# Designing a minibinder against a HypC-family chaperone

The target is a bacterial hydrogenase formation chaperone of the HypC/HybG/HupF family.

Target sequence: MCLAIPTQIVKLLDNQMALTSLSGVEKEISLSLLQEEVQAGDYVIVHVGYALSKLDEEDAKKTLAYFEELLDEERYQEESLK

Starting binder sequence: HRRMIRVLREMFREIAREAREEGLSPVEAVAEQYVDAFLFFKSKGMSDREIREIGEDLLREFEGDEEIRTGLLAGAAELDAILAQ

Predicted structure:
């Protein structure tokens, strides 16, 4: 199972580029390796400045929620060891 | 801490593998994902102490894999720079 932090497309740019945002940090990435069309609001998995796959919003939110769940468990363990 | 480390270990293994398959730098992919993951965790309340502890444990998980370790160290340095701003 491949798990990665998805980033959200904010807007499309010229020349197969897009602006993405994750946790308030914006980055320009290339869509040139992606085999399917995307629009603002879609999520992508990015490696080294290239979008490699697209996730729909529901799957991306499930992935982000999974990472939040890991954090909640970590914080519970931390609290228990005080 | 053990579940977090297990999940992150598998994530970084997969990121490195996928980067190699696409002809991209595994070191850069790991570093990039490190920054993204921990920025996300910090935005959800993970403390700087927790980030440091998890990063150290993660380096231990990749003993003997210098490519991934290099990426993790680069990501940690980049994260520190971002957070200092």
């Amino acid at each position: 199972m491949c798990l990665a932090i998805p980033t959200q497309i904010v807007k499309l740019l010229d020349n197969q580029m897009a602006l993405t945002s994750l946790s308030g940090v914006e980055k320009e990435i290339s869509l040139s390796l992606l085999q399917e069309e995307v629009q603002a609001g879609d999520y992508v998995i990015v490696h080294v400045g290239y979008a490699l796959s697209k996730l729909d919003e529901e799957d991306a939110k499930k992935t982000l929620a999974y990472f939040e769940e890991l954090l909640d468990e970590e914080r519970y363990q931390e609290e228990s060891l005080k | 801490h053990r579940r977090m480390i297990r999940v992150l270990r598998e994530m970084f293994r997969e990121i490195a593998r996928e980067a190699r398959e696409e002809g991209l730098s595994p070191v850069e992919a790991v570093a990039e994902q490190y920054v993204d993951a921990f920025l996300f965790f910090k935005s959800k309340g993970m403390s700087d102490r927790e980030i440091r502890e998890i990063g150290e444990d993660l380096l231990r998980e990749f003993e003997g894999d210098e490519e991934i370790r290099t990426g993790l160290l680069a990501g940690a340095a980049e994260l520190d720079a971002i957070l200092a701003q």

Every structure and binding effect described here is predicted by computation, not measured.

1. What do p.Glu22Trp and p.Glu50Arg do to the starting binder, the first parent? Together they are predicted to be harmless but no help, so the parent stays. In helix 1, Trp22 lies against the target's Leu33 and Leu52, where glutamate only grazed Leu52. In helix 3, Arg50 removes a negative charge near target Glu78 and forms a salt bridge with target Glu74. Binder Phe40, however, loses contact with target Phe67 and Glu68, which may offset these gains.

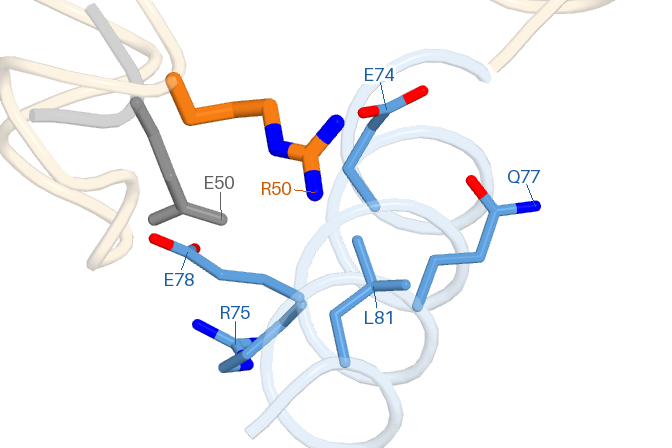
The p.Glu50Arg swap, with the old side chain gray, the new one orange, and target residues including Glu74, Arg75 and Glu78 blue. Here and below, any dashes link polar atoms that lie close in one sampled model; the text follows the consensus of the predictions, so the two can differ.

2. How does helix 2 respond to p.Glu32Lys with p.Phe40Glu? Predicted affinity is far lower, and the variant is dropped. In the parent, Glu32 hydrogen-bonds to the backbone of target Val48, and Phe40 rests among target Leu64, Phe67 and Glu68. The variant cannot be placed reliably on the target. A carboxylate seems ill suited to a greasy patch with an acidic edge, but either swap could be responsible.

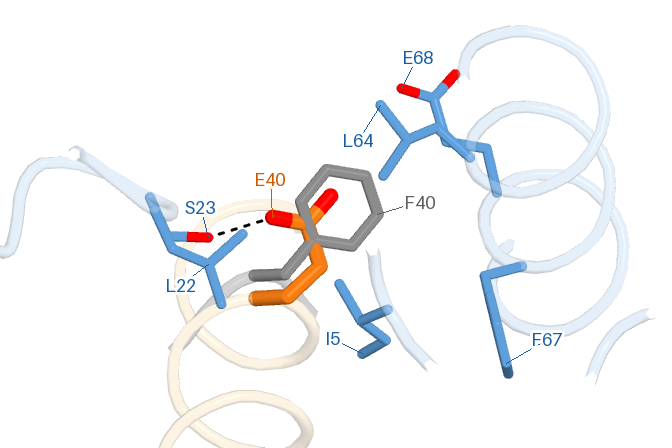
The p.Phe40Glu swap, with target residues including Leu64, Phe67 and Glu68.

3. Does p.Thr70Asn, in helix 4, make a difference? The predicted effect is neutral, and the swap is not kept. Neither side chain makes lasting contact with the target, so exchanging one small polar group for another probably leaves the interface alone.

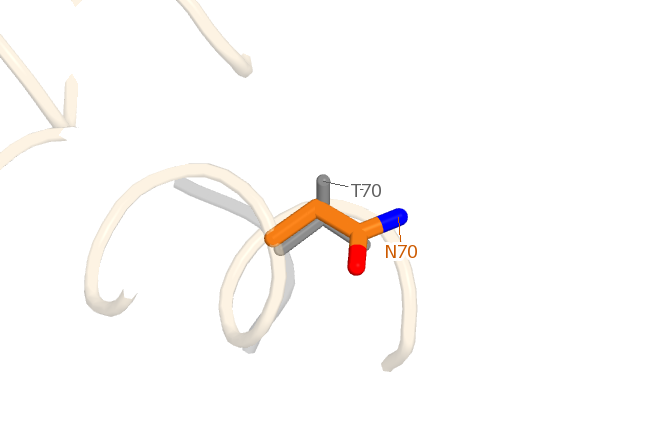
The p.Thr70Asn swap, with no target residue near enough to draw.

4. What happens when two acids become amides, through p.Glu22Asn and p.Glu32Asn? The variant comes out about level in the prediction, and the parent stays. Asn22 and binder Leu24 settle against target Leu52. The shorter Asn32 gives up glutamate's contact with target His47 and its hydrogen bond to the Val48 backbone, and binder Arg49 loses its salt bridge to target Glu78. Gains and losses may cancel, or each may count for little.

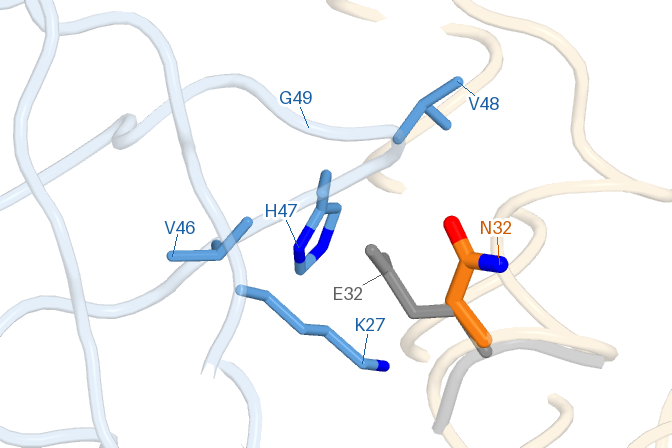
The p.Glu32Asn swap beside target Lys27 and Val46 through Gly49.

5. How does the binder fare with p.Asp36Asn and p.Phe41Tyr, both in helix 2? The pair is predicted to be helpful, and this variant becomes the parent. Asn36 trades a salt bridge with target Lys27 for contact with target Ile5, while staying against Leu22. Tyr41 keeps the ring's contact with target Phe67, reaches Leu71 and adds a hydrogen bond to the Phe67 backbone. A hydroxyl that adds a bond without sacrificing packing is a plausible benefit, though neither swap is tested alone.

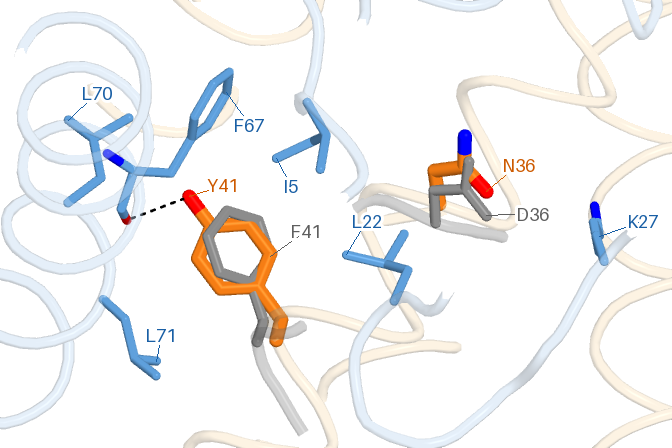
The p.Asp36Asn and p.Phe41Tyr swaps among target residues including Ile5, Leu22, Lys27, Phe67 and Leu71.

6. What comes of combining p.His1Pro, p.Met11Asn and p.Glu61Ala? They are expected to hurt, and none is kept. Pro1 loses histidine's hydrogen bonds to target Glu74. In helix 1, Asn11 bonds to the backbone of target Leu3 but gives up methionine's packing against Leu3 and Phe67. Binder position 61 has no stable contact either way. The lost hydrophobic packing is a reasonable suspect, although the other swaps may contribute.

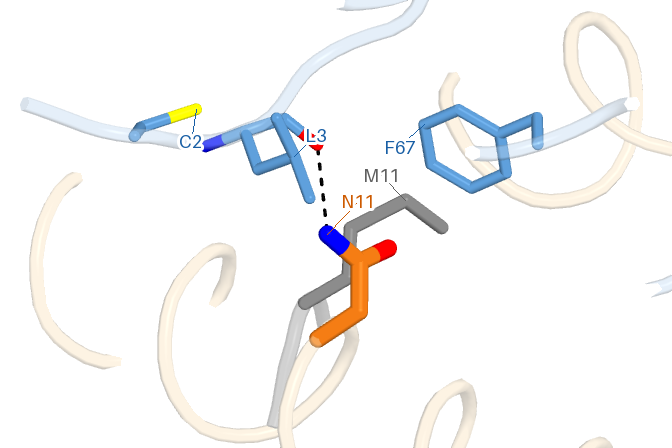
The p.Met11Asn swap near target Cys2, Leu3 and Phe67.

7. Where do p.Met4Lys, p.Glu32Val and p.Ser43Ile leave the design? It comes out far behind in the prediction, so the parent stands. There, Met4 touches target Leu70 and Leu71, Glu32 bonds to the target backbone at Val48 and Gly49, and Ser43 bonds to target Ser23. The variant has no trustworthy bound structure to compare. Putting a charge at a greasy contact and greasy groups at polar ones could each be costly.

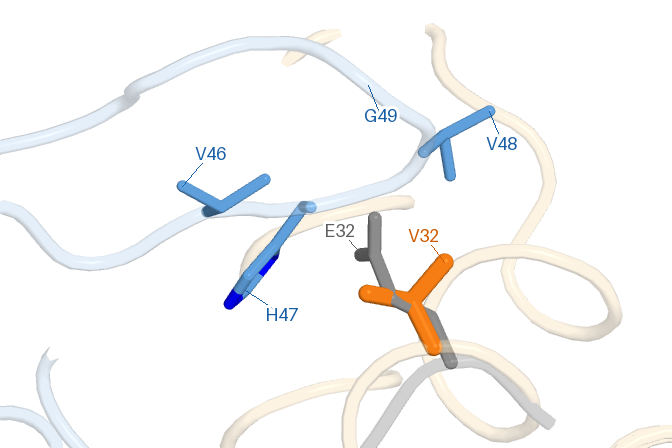
The p.Glu32Val swap beside target Val46, His47, Val48 and Gly49.

8. What about p.Leu8Arg alone, in helix 1? The predicted effect is strongly negative, and leucine stays. Leu8 only brushes target Phe67, and Arg8 finds no steady partner, so direct contacts explain little. Nearby, binder His1 loosens its hold on target Glu74, and binder Arg3 leaves target Leu70. Perhaps leucine supports the binder's own core, where a charge would disturb the helix.

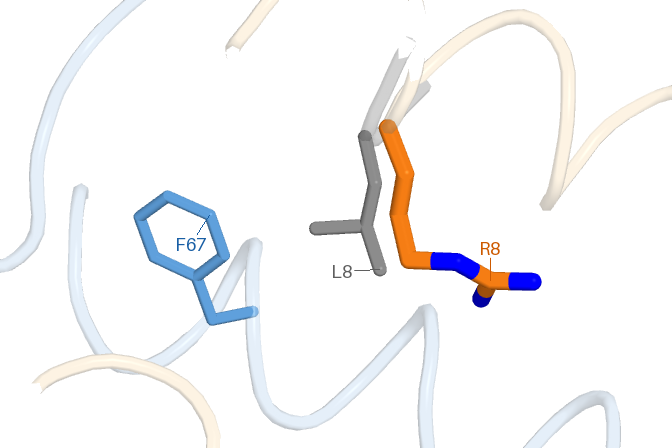
The p.Leu8Arg swap near target Phe67.

9. Does p.Arg2Ser, in the N-terminal loop, change anything? Predicted affinity is higher, and the swap passes into the parent. Arginine hardly reached target Glu74, whereas serine hydrogen-bonds to it. Binder His1 loses its backbone bond and packing with that glutamate, while binder Glu14, Ile15 and Glu18 gain contact with target Cys2. The small polar residue may help by seating helix 1 differently as well as through its own bond.

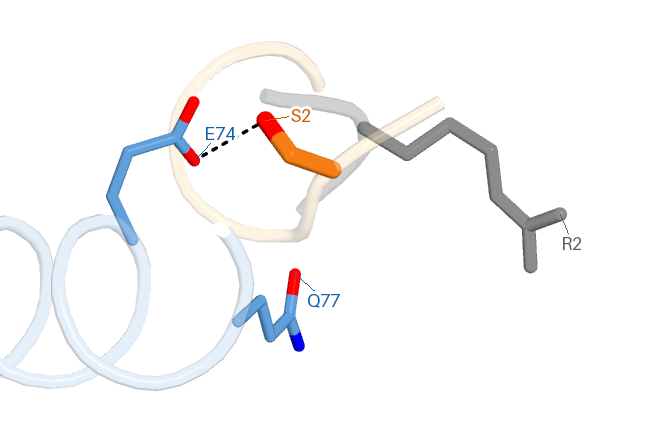
The p.Arg2Ser swap with target Glu74 and Gln77.

10. What is the joint effect of p.Ile15Thr, p.Ser43Glu and p.Glu53Arg? The variant comes out ahead in the prediction, and all three are carried forward. Thr15 meets target His47, where isoleucine met Cys2. Glu43 keeps a hydrogen bond to target Ser23 and adds packing there. In helix 3, Arg53 turns a position without steady contact into a salt bridge with target Glu78. Binder Gln33 also gains a bond to the backbone of target Ile5. Complementing the target's acidic helix may help, but the credit cannot be divided.

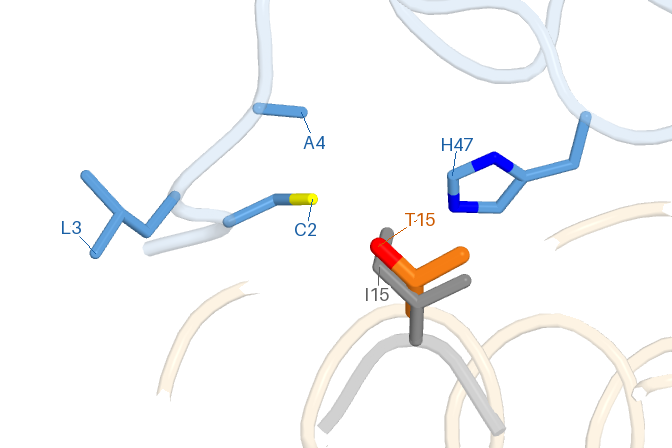
The p.Ile15Thr swap with target Cys2, Leu3, Ala4 and His47.

11. How does p.Glu32Leu compare with this parent? It is predicted to be harmful, so glutamate stays. Leucine still lies against target Val46 and His47 and also reaches Lys27, but its side chain cannot hydrogen-bond to the backbone of Val48 and Gly49. Since the variant with Asn32 was tolerated without such bonds, the likeliest reading is that this stretch of target backbone prefers a polar neighbor to a greasy one.

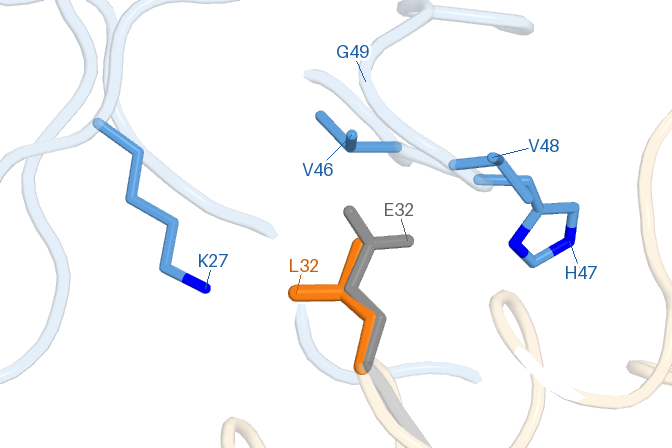
The p.Glu32Leu swap with target Lys27 and Val46 through Gly49.

12. What follows from pairing p.Arg3Ala with p.Phe40Tyr? Predicted affinity is lower, and both are discarded. Ala3 loses arginine's salt bridge to target Glu73 and most of its contact with Leu70. Tyr40 gains a hydrogen bond to the backbone of target Leu64 but loses contact with target Glu68, whose salt bridge to binder Lys44 also disappears. The lost charge pairing may outweigh the new bond, though the swaps cannot be judged separately.

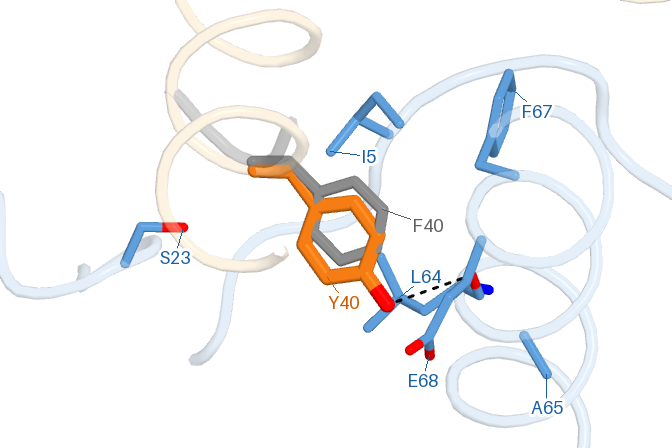
The p.Phe40Tyr swap among target residues including Leu64, Phe67 and Glu68.

13. Do p.Glu14Arg and the reversal p.Glu43Ser shift the balance? Predicted affinity is about the same, and the parent is retained. Arg14 rests against target Leu3, which glutamate only skimmed. Ser43 keeps the hydrogen bond to target Ser23 but not the packing, and binder Leu39 loses its backbone bond to that serine. Unless the swaps offset each other, Glu43 probably contributes little to the gain in variant 10.

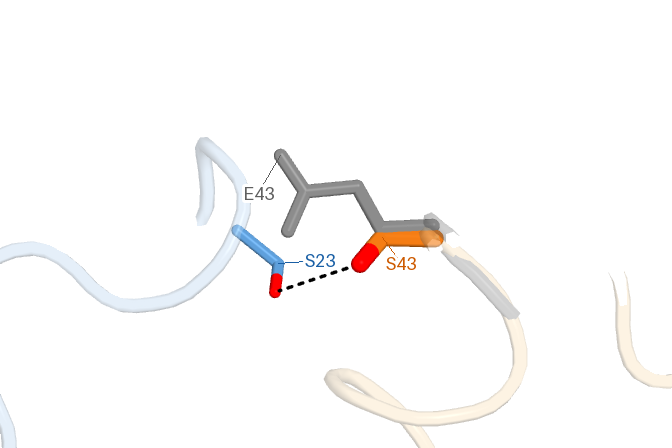
The p.Glu43Ser swap next to target Ser23.

14. What if helix 2 receives p.Glu28Tyr and p.Phe40Gln? The pair is expected to hurt badly and is not kept. Tyr28 touches target Val48, just as glutamate did. Gln40 makes only glancing contacts where phenylalanine sat against target Leu64, Phe67 and Glu68, and binder Gln33 parts from target Ala4. The contacts point to the missing aromatic ring as the larger problem, without clearing Tyr28.

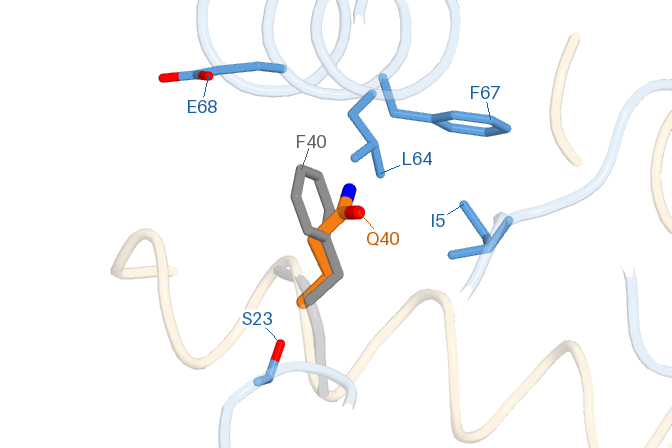
The p.Phe40Gln swap with target Ile5, Ser23, Leu64, Phe67 and Glu68.

15. How do p.Arg3Asp, p.Glu22Asn and p.Glu28Asp work out together? Their predicted effect is negative, leaving the parent in place. Asn22 and Asp28 preserve the contacts with target Leu52 and Val48, respectively. Asp3, however, puts a negative charge beside target Glu73, where arginine made a salt bridge and also touched Leu70. Losing arginine is the likely cost, a reading that also fits the variant with Ala3.

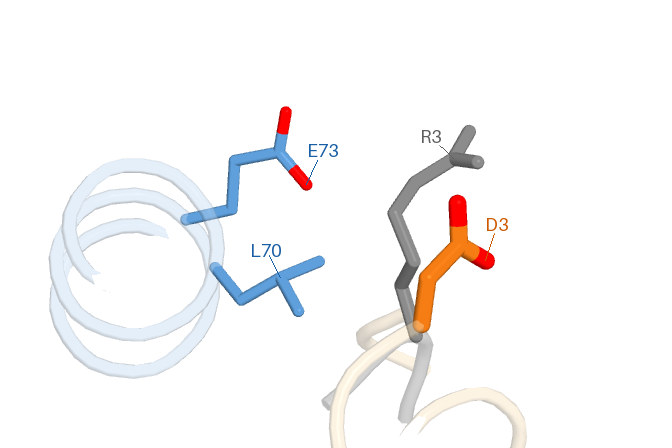
The p.Arg3Asp swap beside target Leu70 and Glu73.

16. What does p.Asn36Met bring to the middle of helix 2? It is predicted to be harmless, with no clear gain, so asparagine stays. Methionine keeps the contacts with target Ile5 and Leu22 and extends to Thr7. This site seems to accept either an amide or a flexible hydrophobic chain.

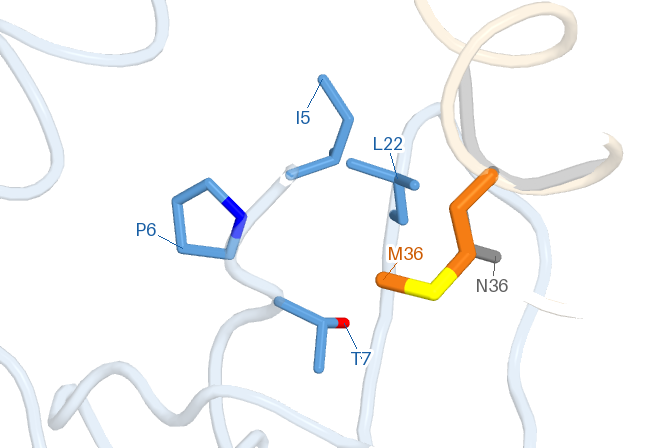
The p.Asn36Met swap with target Ile5, Pro6, Thr7 and Leu22.

17. What results from p.Glu14Gln with p.Leu39Phe? The variant comes out behind in the prediction and is set aside. Gln14 gains packing and a backbone hydrogen bond at target Leu3, and Phe39 keeps leucine's contact with target Val25. However, the bond from the binder's backbone to target Ser23 goes, binder Gln33 loses target Ala4 and Ile5, and binder Glu32 loses target Val46. The bulkier ring may nudge helix 2 out of place, although its effect is not isolated.

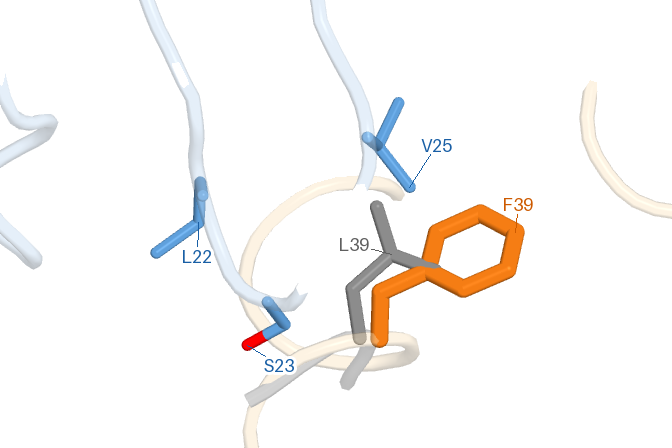
The p.Leu39Phe swap near target Leu22, Ser23 and Val25.

The best design is variant 10, which comes out far ahead of the start in the prediction and has a confidently modelled interface. It carries p.Arg2Ser, p.Ile15Thr, p.Asp36Asn, p.Phe41Tyr, p.Ser43Glu and p.Glu53Arg.

Final binder sequence: HSRMIRVLREMFRETAREAREEGLSPVEAVAEQYVNAFLFYKEKGMSDREIRRIGEDLLREFEGDEEIRTGLLAGAAELDAILAQ

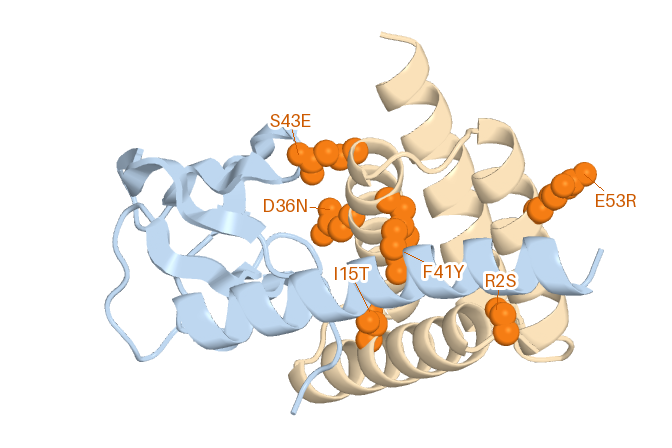
The whole final complex, with the target pale blue, the binder pale orange and the side chains that differ from the start as orange spheres.

The predictions favor a binder that covers the target's Leu64, Phe67, Leu70 and Leu71 with hydrophobic side chains: methionines at binder positions 4 and 11, phenylalanine at 40, and at 41 a tyrosine that also bonds to the backbone. Around this patch, they favor partners for the target's acids, with binder Arg3, Lys44 and Arg53 facing target Glu73, Glu68 and Glu78, respectively. Binder Ser2, bonded to target Glu74, is the only swap predicted to help when made alone.

Along the binder's helix 2, the favored design offers polar Glu32 and Gln33 to the target's backbone and keeps leucine at 39. There appears to be more freedom at 36 (asparagine or methionine), 43 (serine or glutamate) and 70 (threonine or asparagine).

The clearest things to avoid, each predicted to hurt alone, are arginine at binder position 8 and leucine at 32. Combined swaps also argue, less directly, against replacing Phe40 or Arg3, making positions 4 or 11 polar, and enlarging Leu39. In these predictions, a new contact is no guarantee of a gain, so each swap is best weighed against what it displaces across the whole interface.